# Mutating an antibody Fv against a Bacteroidota DUF2249 domain-containing protein

Target sequence: MPTEKQEEIILNIPKVEPQQKHALIFKVFETQQPGASFIIHNNHDPKPVFYQLQALHGDTFSWDYLQQGPQWWDIRVSKNLESSK

Starting Fv, with heavy and light chains each numbered sequentially: VH: QITLKESGPTLVKPTQTLTLTCTFSGFSLSTSGMGVSWIRQPPGKALEWLALIFGKDNELNNPSLKSRLTVTKDTSKNQVVLTMTNMDPVDTATYYCARSDAIFLFDYWGQGTLVTVSS VL: DIQMTQSPSSLSTSVGDRVTITCRASQGIDKYLAWYQQKPGKAPKLLIYEATNLQSGVASRFSGSGSGTDFTFTISSLQPEDVATYFCQQPFDTVPTFGQGTKLEIK

Here is the predicted structure of the unmutated complex.
């Protein structure tokens, strides 16, 4: 697709130090403006991140699988426009 | 050097409220995804996660104990406080605080404090 | 909650032997499995995270494998200081749960 949202970051999680992976994802989420999104690119399903974001932030975001294996998982995480909760 | 230490009463009576304090050093709850969990271990039994608090006062509680648990923090003192109401003899356990990240890895633990609940 | 079942519940073996402990999750948890060591009267110590990764400062004789529901923890050559209870823990969902533990002794 030739045009995506501008400034949509792709987080290449396999290239991140293991102990820093989740802190990076949470930091990016917390600094995103309402309506912005980023992509988690990983070599296995990052489903625990979804559970943790939902527990911490409720229904303030969406989680869309763009690719679900077998080699790569790509998820678009989008911050809702209505609330920062 | 990262350390955590639990403090509070070691004996409580049934129905009383338990208050435990975790005092820690060597890390900050202001780091995204960094938190402190409370975990207990009844004598001879499996560990049970109770609750987690992050720097933004987000609290996660074990649903089985949700109505009895409150976790708060005092950032100026590097302390996290567990309050657990309506104590019962089955709540007798060693209570630990541990550093948690967002993926529930407990990489540093306090020494634990045994709390006995009996009349 | 996700139930974690360990086998065996206890094990007695000799210094130098290979030790294998298994952990089974009641549902798929991908690679999200940690192993801890707890010596008598002490707090647990994290050994392995994400099924296979050694925590910093942990001896190389400890290893882990598995994914999905079935996981294995191995000590390649048992040492006297390895007498402890070992347990698995899933950090997959919002309620982390622990296995009941495997008590390891030297005969």
């Amino acid at each position: 697709m030739p045009t995506e949202k501008q400034e949509e970051i792709i987080l290449n999680i396999p290239k991140v130090e293991p102990q820093q992976k989740h802190a990076l994802i949470f930091k990016v989420f917390e600094t995103q403006q309402p309506g912005a999104s980023f992509i988690i690119h990983n070599n296995h399903d990052p489903k625990p991140v979804f559970y943790q974001l939902q527990a911490l932030h409720g229904d303030t975001f969406s989680w869309d699988y763009l690719q679900q294996g077998p080699q790569w998982w790509d998820i678009r995480v989008s911050k809702n426009l209505e609330s920062s909760k | 050097q990262i350390t955590l230490k639990e403090s509070g009463p070691t004996l409580v009576k049934p129905t009383q409220t338990l208050t435990l304090t975790c005092t820690f050093s060597g890390f900050s709850l202001s780091t995204s995804g960094m938190g402190v969990s409370w975990i207990r271990q009844p004598p001879g039994k499996a560990l049970e996660w109770l609750a987690l608090i992050f720097g933004k006062d987000n609290e996660l509680n074990n649903p089985s104990l949700k109505s009895r648990l409150t976790v708060t923090k005092d950032t100026s003192k590097n302390q996290v406080v567990l309050t657990m109401t309506n104590m019962d003899p089955v709540d007798t356990a060693t209570y630990y605080c541990a550093r948690s990240d967002a993926i529930f890895l407990f990489d540093y633990w306090g020494q634990g404090t045994l709390v006995t609940v009996s009349s | 909650d996700i139930q974690m079942t360990q086998s065996p519940s206890s094990l007695s073996t000799s210094v130098g032997d290979r030790v294998t402990i298994t952990c089974r999750a009641s549902q798929g948890i991908d690679k999200y499995l940690a192993w801890y060591q707890q010596k008598p009267g002490k707090a647990p110590k994290l050994l392995i995270y994400e099924a296979t990764n050694l925590q910093s400062g942990v001896a190389s004789r400890f290893s882990g494998s598995g994914s999905g529901t079935d996981f294995t923890f191995t000590i390649s050559s048992l040492q006297p200081e390895d007498v402890a209870t070992y347990f698995c823990q899933q950090p997959f969902d919002t309620v982390p749960t622990f296995g009941q533990g495997t008590k390891l002794e030297i005969k």

Every structure here, and every verdict on binding, is computed rather than measured.

## Round 1: heavy p.Ser32Arg, light p.Tyr32Asn

Heavy Ser32 touches target Lys27 and hydrogen-bonds to Glu30. Light Tyr32 rests against target Pro48 and hydrogen-bonds to His44 and the Asp45 backbone. The predicted effect on binding is unfavorable. No reliable pose emerges, so disruption of those bonds is only a guess.

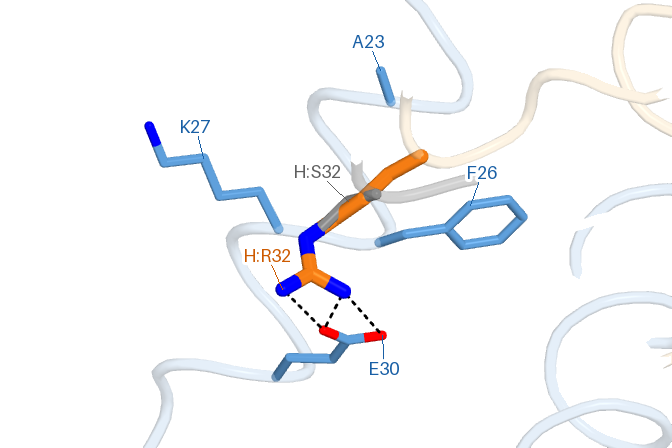
Heavy p.Ser32Arg near target Lys27 and Glu30, with the old side chain gray, the new one orange and target residues blue. The close-ups each come from a single predicted structure, whose polar contacts are dashed; the description keeps to bonds found in a majority of the models.

## Round 2: heavy p.Ala102Pro and p.Ile103Ser, light p.Thr94Pro

Back in the starting design, heavy Ala102 touches target Phe26, and its backbone hydrogen-bonds to Gln52. Heavy Ile103 meets target His22, and light Thr94 meets target Tyr51. As far as modelled binding goes, the trio is detrimental. The pose is too uncertain to show why.

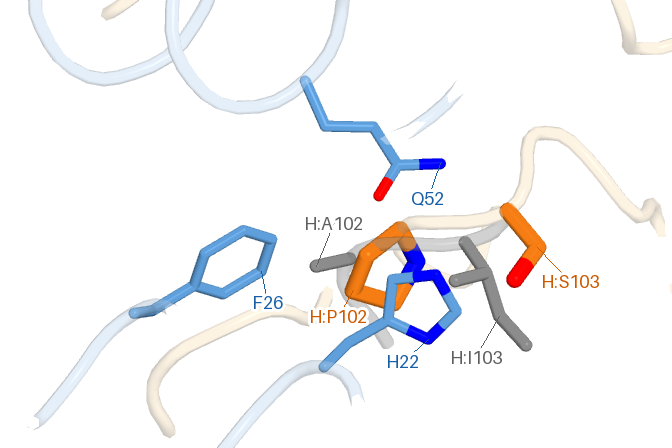
Heavy p.Ala102Pro and p.Ile103Ser with target His22, Phe26 and Gln52.

## Round 3: light p.Asp30Gly and p.Asp93Leu

Light Asp30 grazes target His44 and Asp45, while light Asp93 lies against target Tyr51. Computed effect: unfavorable for binding. Without a dependable pose, contacts offer no explanation.

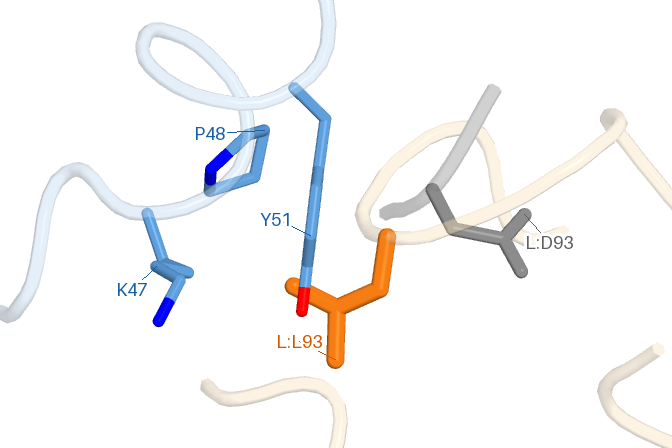
Light p.Asp93Leu, overlaid on the earlier pose, near target Lys47, Pro48 and Tyr51.

## Round 4: heavy p.Gly33Thr and p.Ile103His

Heavy Gly33 brushes target Phe26, and heavy Ile103 contacts target His22. The variant is predicted to reduce affinity, so the starting design stays. Its placement is uncertain, though added bulk at 33 or polarity at 103 could be responsible.

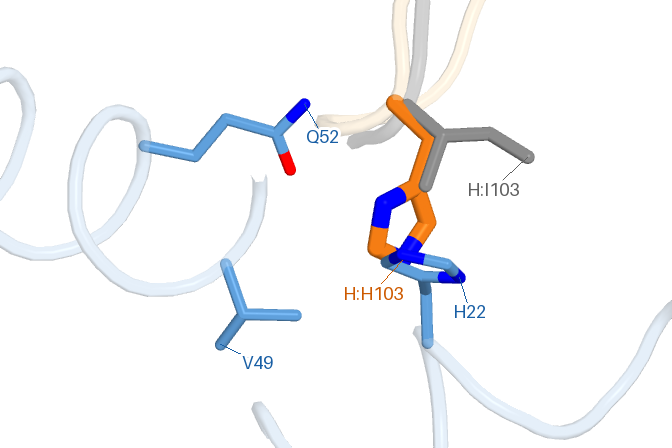
Heavy p.Ile103His, overlaid on the earlier pose, near target His22, Val49 and Gln52.

## Round 5: light p.Lys31Ile

Light Lys31, in CDR-L1, makes no lasting target contact. The predicted effect on binding is strongly favorable, making this the best design so far. Light Ile31 now sits against target His44, and heavy Ile103 gains contact with target Gln52. A compact hydrophobic side chain probably covers the histidine ring better than a flexible, charged lysine.

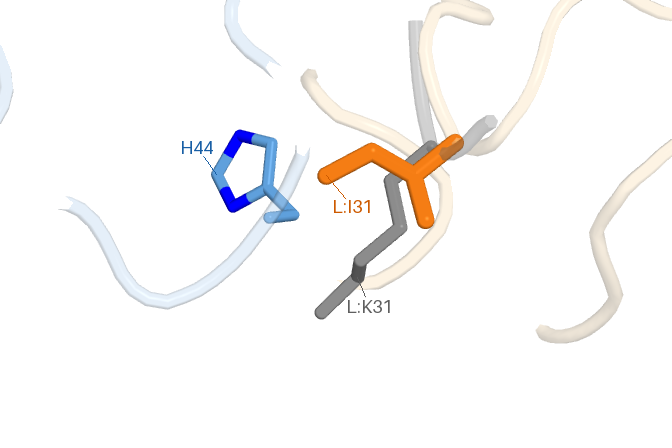
Light p.Lys31Ile beside target His44.

## Round 6: light p.Tyr32Trp and p.Tyr49Asn

Light Tyr32 engages target His44, Asp45 and Pro48, while light Tyr49, a framework residue, covers target Pro18. For modelled binding, the pair is highly detrimental.

Light Trp32 keeps the bond to the target Asp45 backbone and reaches His22, but gives up His44. Light Asn49 loses target Pro18. These losses apparently outweigh the gains, which include a bond from light Asp30 to the target Asp45 backbone.

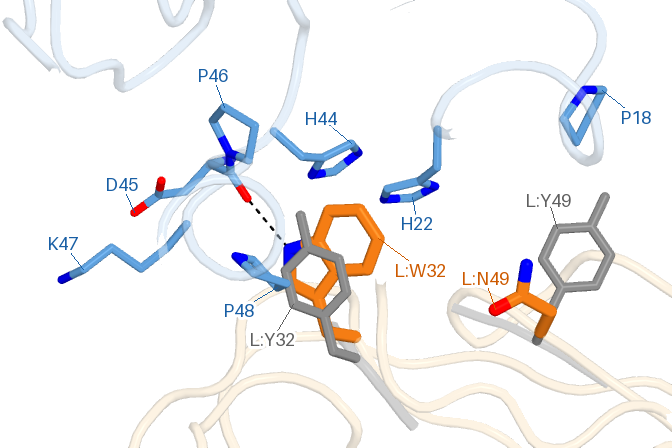
Light p.Tyr32Trp and p.Tyr49Asn with target Pro18, His22, His44 and Asp45.

## Round 7: heavy p.Leu60Tyr and p.Ile103Tyr, light p.Phe92Trp

Heavy Leu60 touches target Ala55 and Leu56; heavy Ile103 nestles among target His22, Pro48, Val49 and Gln52; light Phe92 covers target Lys47, Pro48 and Tyr51. The computed effect on binding is unfavorable.

Heavy Tyr103 adds backbone hydrogen bonds to target His22 and Gln52, but heavy Tyr60 loses target Leu56, and light Trp92 trades target Tyr51 for Asp45. Three enlargements together may spoil the fit.

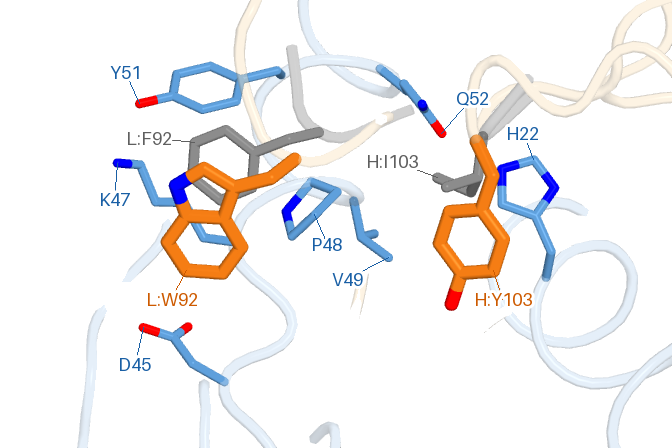
Heavy p.Ile103Tyr and light p.Phe92Trp with target His22, Asp45, Pro48 and Tyr51.

## Round 8: light p.Glu50Thr

Light Glu50, in CDR-L2, only skims target His22 and His44. The mutation is expected to reduce affinity sharply. Threonine makes no persistent contact. So small a loss hardly explains the drop, which suggests that the negative charge matters.

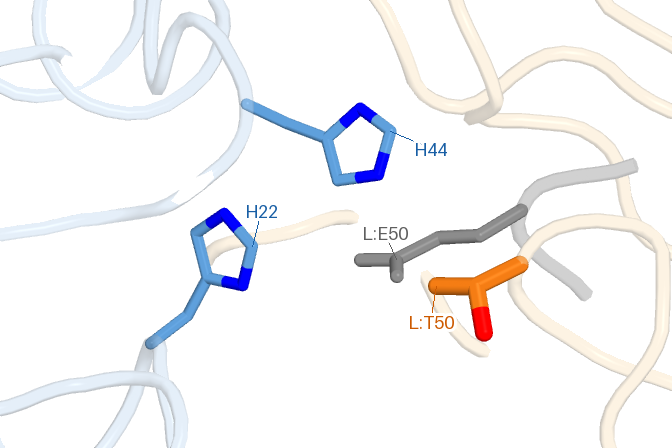
Light p.Glu50Thr near target His22 and His44.

## Round 9: light p.Ile31His and p.Phe92Leu

Light Ile31 contacts target His44, and light Phe92 spans target Lys47, Pro48 and Tyr51. The prediction for binding is strongly unfavorable. No trustworthy pose results, but either mutation could weaken nonpolar packing.

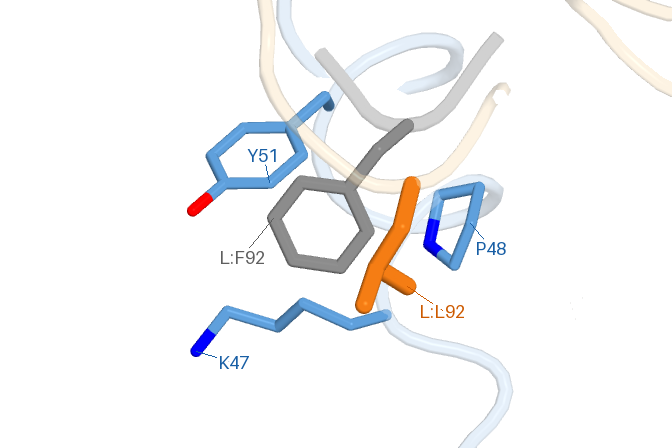
Light p.Phe92Leu with target Lys47, Pro48 and Tyr51.

## Round 10: light p.Tyr32Met, p.Pro91Lys and p.Thr94Tyr

Light Tyr32 bonds to target His44 and Asp45, light Pro91 grazes target Pro48, and light Thr94 touches target Tyr51 and Ala55. As far as predicted binding goes, the set is very detrimental. The pose is unresolved, though losing the hydroxyl of light Tyr32 plausibly contributes.

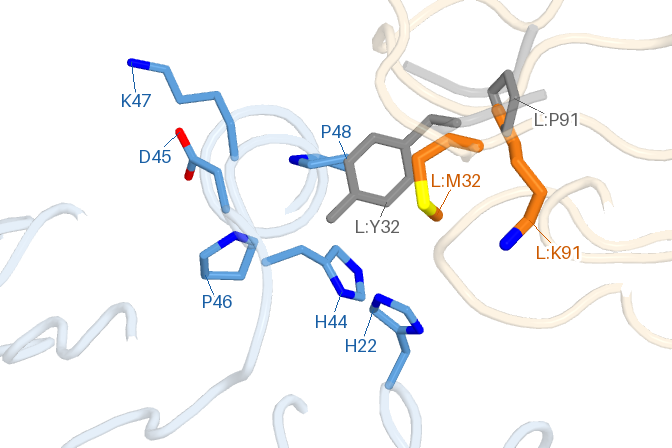
Light p.Tyr32Met and p.Pro91Lys near target His44, Asp45 and Pro48.

## Round 11: heavy p.Ser32Ile, p.Ala102Pro and p.Ile103Ser

Heavy Ser32 bonds to target Glu30, heavy Ala102 meets target Phe26 and Gln52, and heavy Ile103 contacts target His22, Pro48, Val49 and Gln52. Computed effect: strongly unfavorable for binding.

Heavy Ile32 touches target Glu30 without bonding, and heavy Pro102 lies against target Phe26, Gln52 and Leu56. Heavy Ser103 retains only target His22. Heavy Phe104 and light Phe92 also shed contacts, so shrinking position 103 may loosen its surroundings.

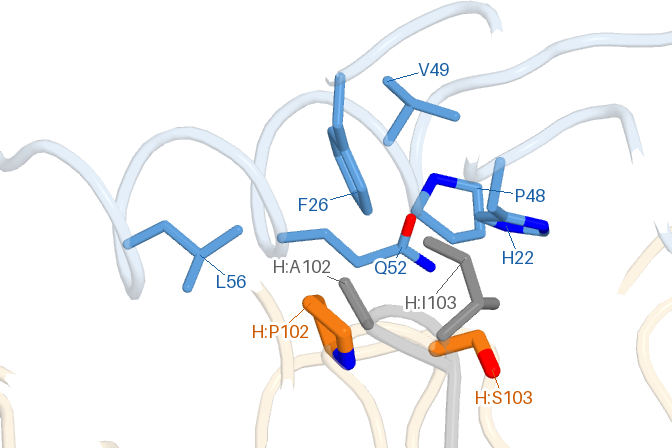
Heavy p.Ile103Ser and p.Ala102Pro with target His22, Phe26, Pro48 and Val49.

## Round 12: heavy p.Gly33Leu

Heavy Gly33, in CDR-H1, just reaches target Phe26. The variant is predicted to lower affinity greatly. Leucine merely brushes target Ala23 and Phe26, while heavy Ser32 loses target Lys27. The loop may need glycine's small size or backbone freedom.

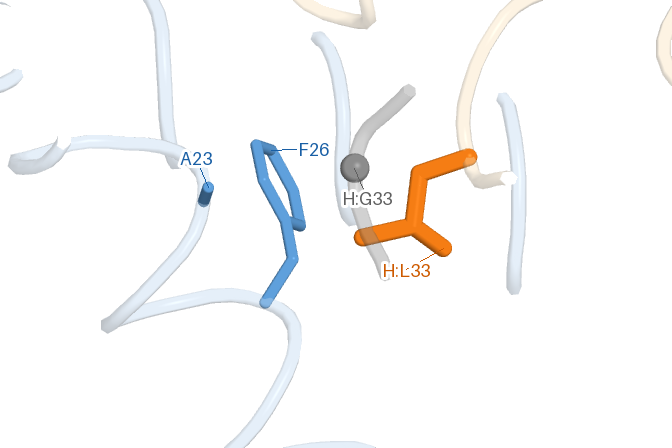
Heavy p.Gly33Leu beside target Ala23 and Phe26.

## Round 13: heavy p.Ile103Gly, light p.Thr94Pro

Heavy Ile103 sits among target His22, Pro48, Val49 and Gln52, and light Thr94 meets target Tyr51 and Ala55. The modelled effect on binding is unfavorable. Glycine only grazes target His22 and Gln52, proline loses target Ala55, and heavy Phe104 leaves target Gln52. Reduced packing is the likely cause.

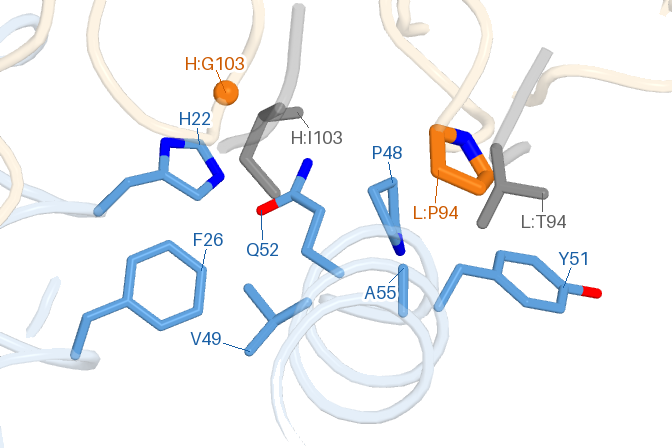
Heavy p.Ile103Gly and light p.Thr94Pro with target His22, Tyr51, Gln52 and Ala55.

## Round 14: heavy p.Phe54Tyr and p.Phe104Leu

Heavy Phe54, in CDR-H2, rests on target Leu56, and heavy Phe104, in CDR-H3, on target Gln52. For predicted binding the pair is beneficial, and it joins light Ile31 in the best design so far.

Heavy Tyr54 keeps its contact and hydrogen-bonds to target Glu30, while heavy Leu104 scarcely reaches target Gln52. Light Glu50 gains a salt bridge to target Lys21, heavy Ile103 reaches target Phe26, and light Thr94 reaches target Gln52. Either the added hydroxyl or a resettled interface could account for the gain.

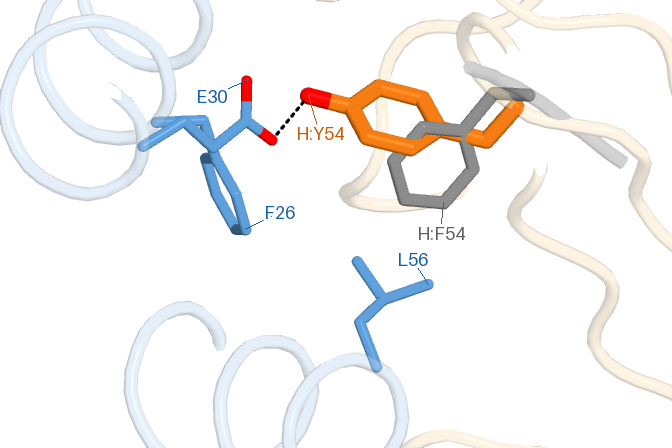
Heavy p.Phe54Tyr with target Phe26, Glu30 and Leu56.

## Round 15: heavy p.Ala102Pro, light p.Pro91Thr and p.Phe92Trp

Heavy Ala102 contacts target Phe26 and Gln52, light Pro91 skims target Pro48, and light Phe92 covers target Lys47, Pro48 and Tyr51. The computed effect on binding is favorable, and all three carry forward.

Heavy Pro102 keeps alanine's contacts and adds target His22 and Ala23; both light positions keep their partners. Heavy Tyr54 loses its bond to target Glu30, and heavy Ile103 loses target Phe26 and Gln52. Proline may stiffen CDR-H3 while broadening its contact. However, both it and light Trp92 also appear in losing combinations, so context probably matters.

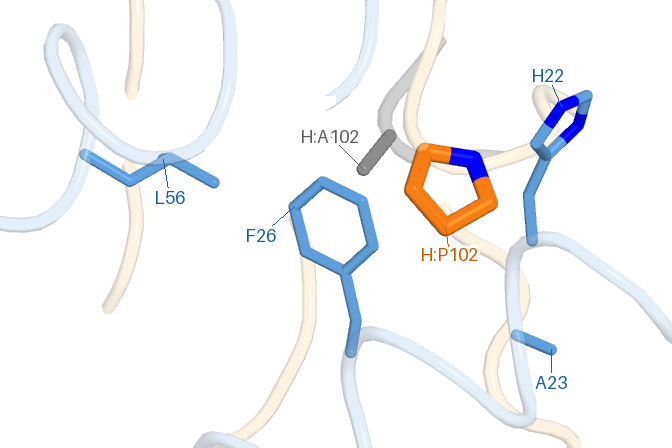
Heavy p.Ala102Pro with target His22, Ala23 and Phe26.

## Round 16: heavy p.Ile103Gly

Heavy Ile103 now lies against target His22, Pro48 and Val49. This mutation is predicted to cut affinity steeply. Glycine leaves only glancing contacts, heavy Asp101 loses its bond to target His22, and light Thr94 loses target Gln52. New light-chain contacts with target His44 and Gln19 apparently cannot replace isoleucine's hydrophobic bulk.

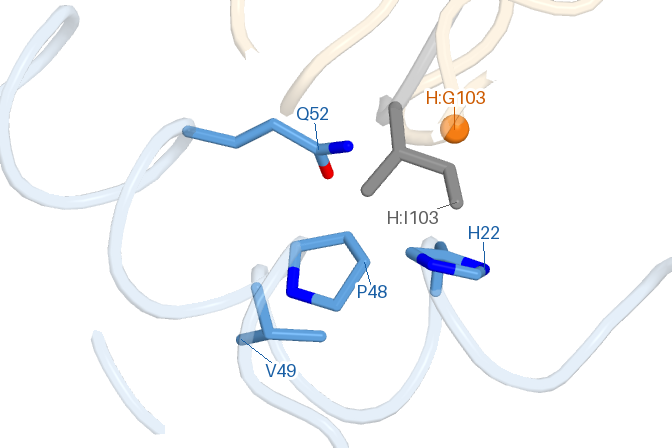
Heavy p.Ile103Gly with target His22, Pro48, Val49 and Gln52.

## Round 17: light p.Thr91Leu

Light Thr91, in CDR-L3, brushes target Pro48. The predicted effect on binding is roughly neutral, so threonine stays. Leucine makes the same marginal contact, although heavy Ile103 regains target Phe26. This side chain probably contributes little directly.

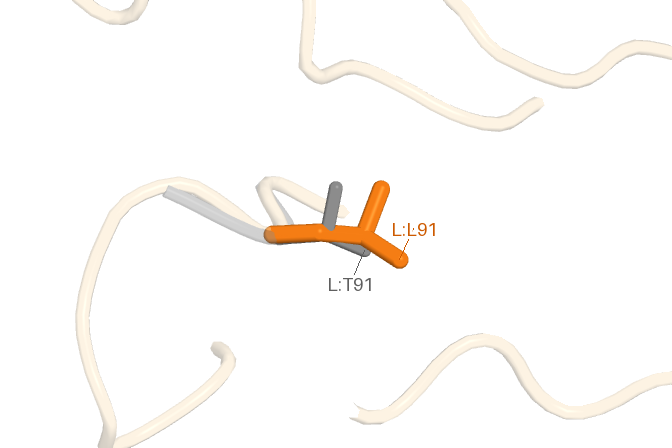
Light p.Thr91Leu, with no target residue close enough to draw.

## What this target wants from a binder

The best design overall comes from round 15 and is predicted to bind far better than the start. It carries heavy p.Phe54Tyr, p.Ala102Pro and p.Phe104Leu, plus light p.Lys31Ile, p.Pro91Thr and p.Phe92Trp.

Final sequence: VH: QITLKESGPTLVKPTQTLTLTCTFSGFSLSTSGMGVSWIRQPPGKALEWLALIYGKDNELNNPSLKSRLTVTKDTSKNQVVLTMTNMDPVDTATYYCARSDPILLFDYWGQGTLVTVSS VL: DIQMTQSPSSLSTSVGDRVTITCRASQGIDIYLAWYQQKPGKAPKLLIYEATNLQSGVASRFSGSGSGTDFTFTISSLQPEDVATYFCQQTWDTVPTFGQGTKLEIK

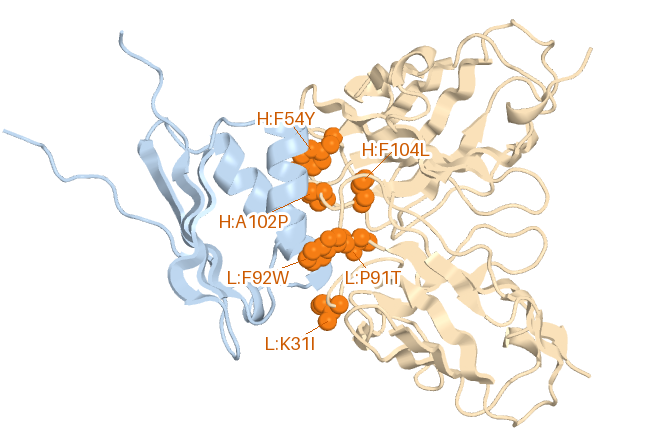
The final complex, with the target pale blue, the binder pale orange and mutated side chains as orange spheres.

The predictions favor branched hydrophobic side chains at light 31, against target His44, and at heavy 103, against target His22, Pro48 and Val49. They also favor glycine at heavy 33 and glutamate at light 50, opposite target Lys21. Single mutations support each of these choices.

With less certainty, since the evidence comes from combinations, they favor heavy Pro102 and Tyr54 against target Phe26, light Tyr32 bonding to the target Asp45 backbone, and light Tyr49 over target Pro18. An aromatic at light 92, together with light Thr94 and heavy Leu60, covers the target helix from Lys47 to Leu56.

The models argue against stripping the side chain from heavy 103, enlarging heavy 33 or neutralizing light 50, and every tested combination that replaces light Tyr32 fares worse.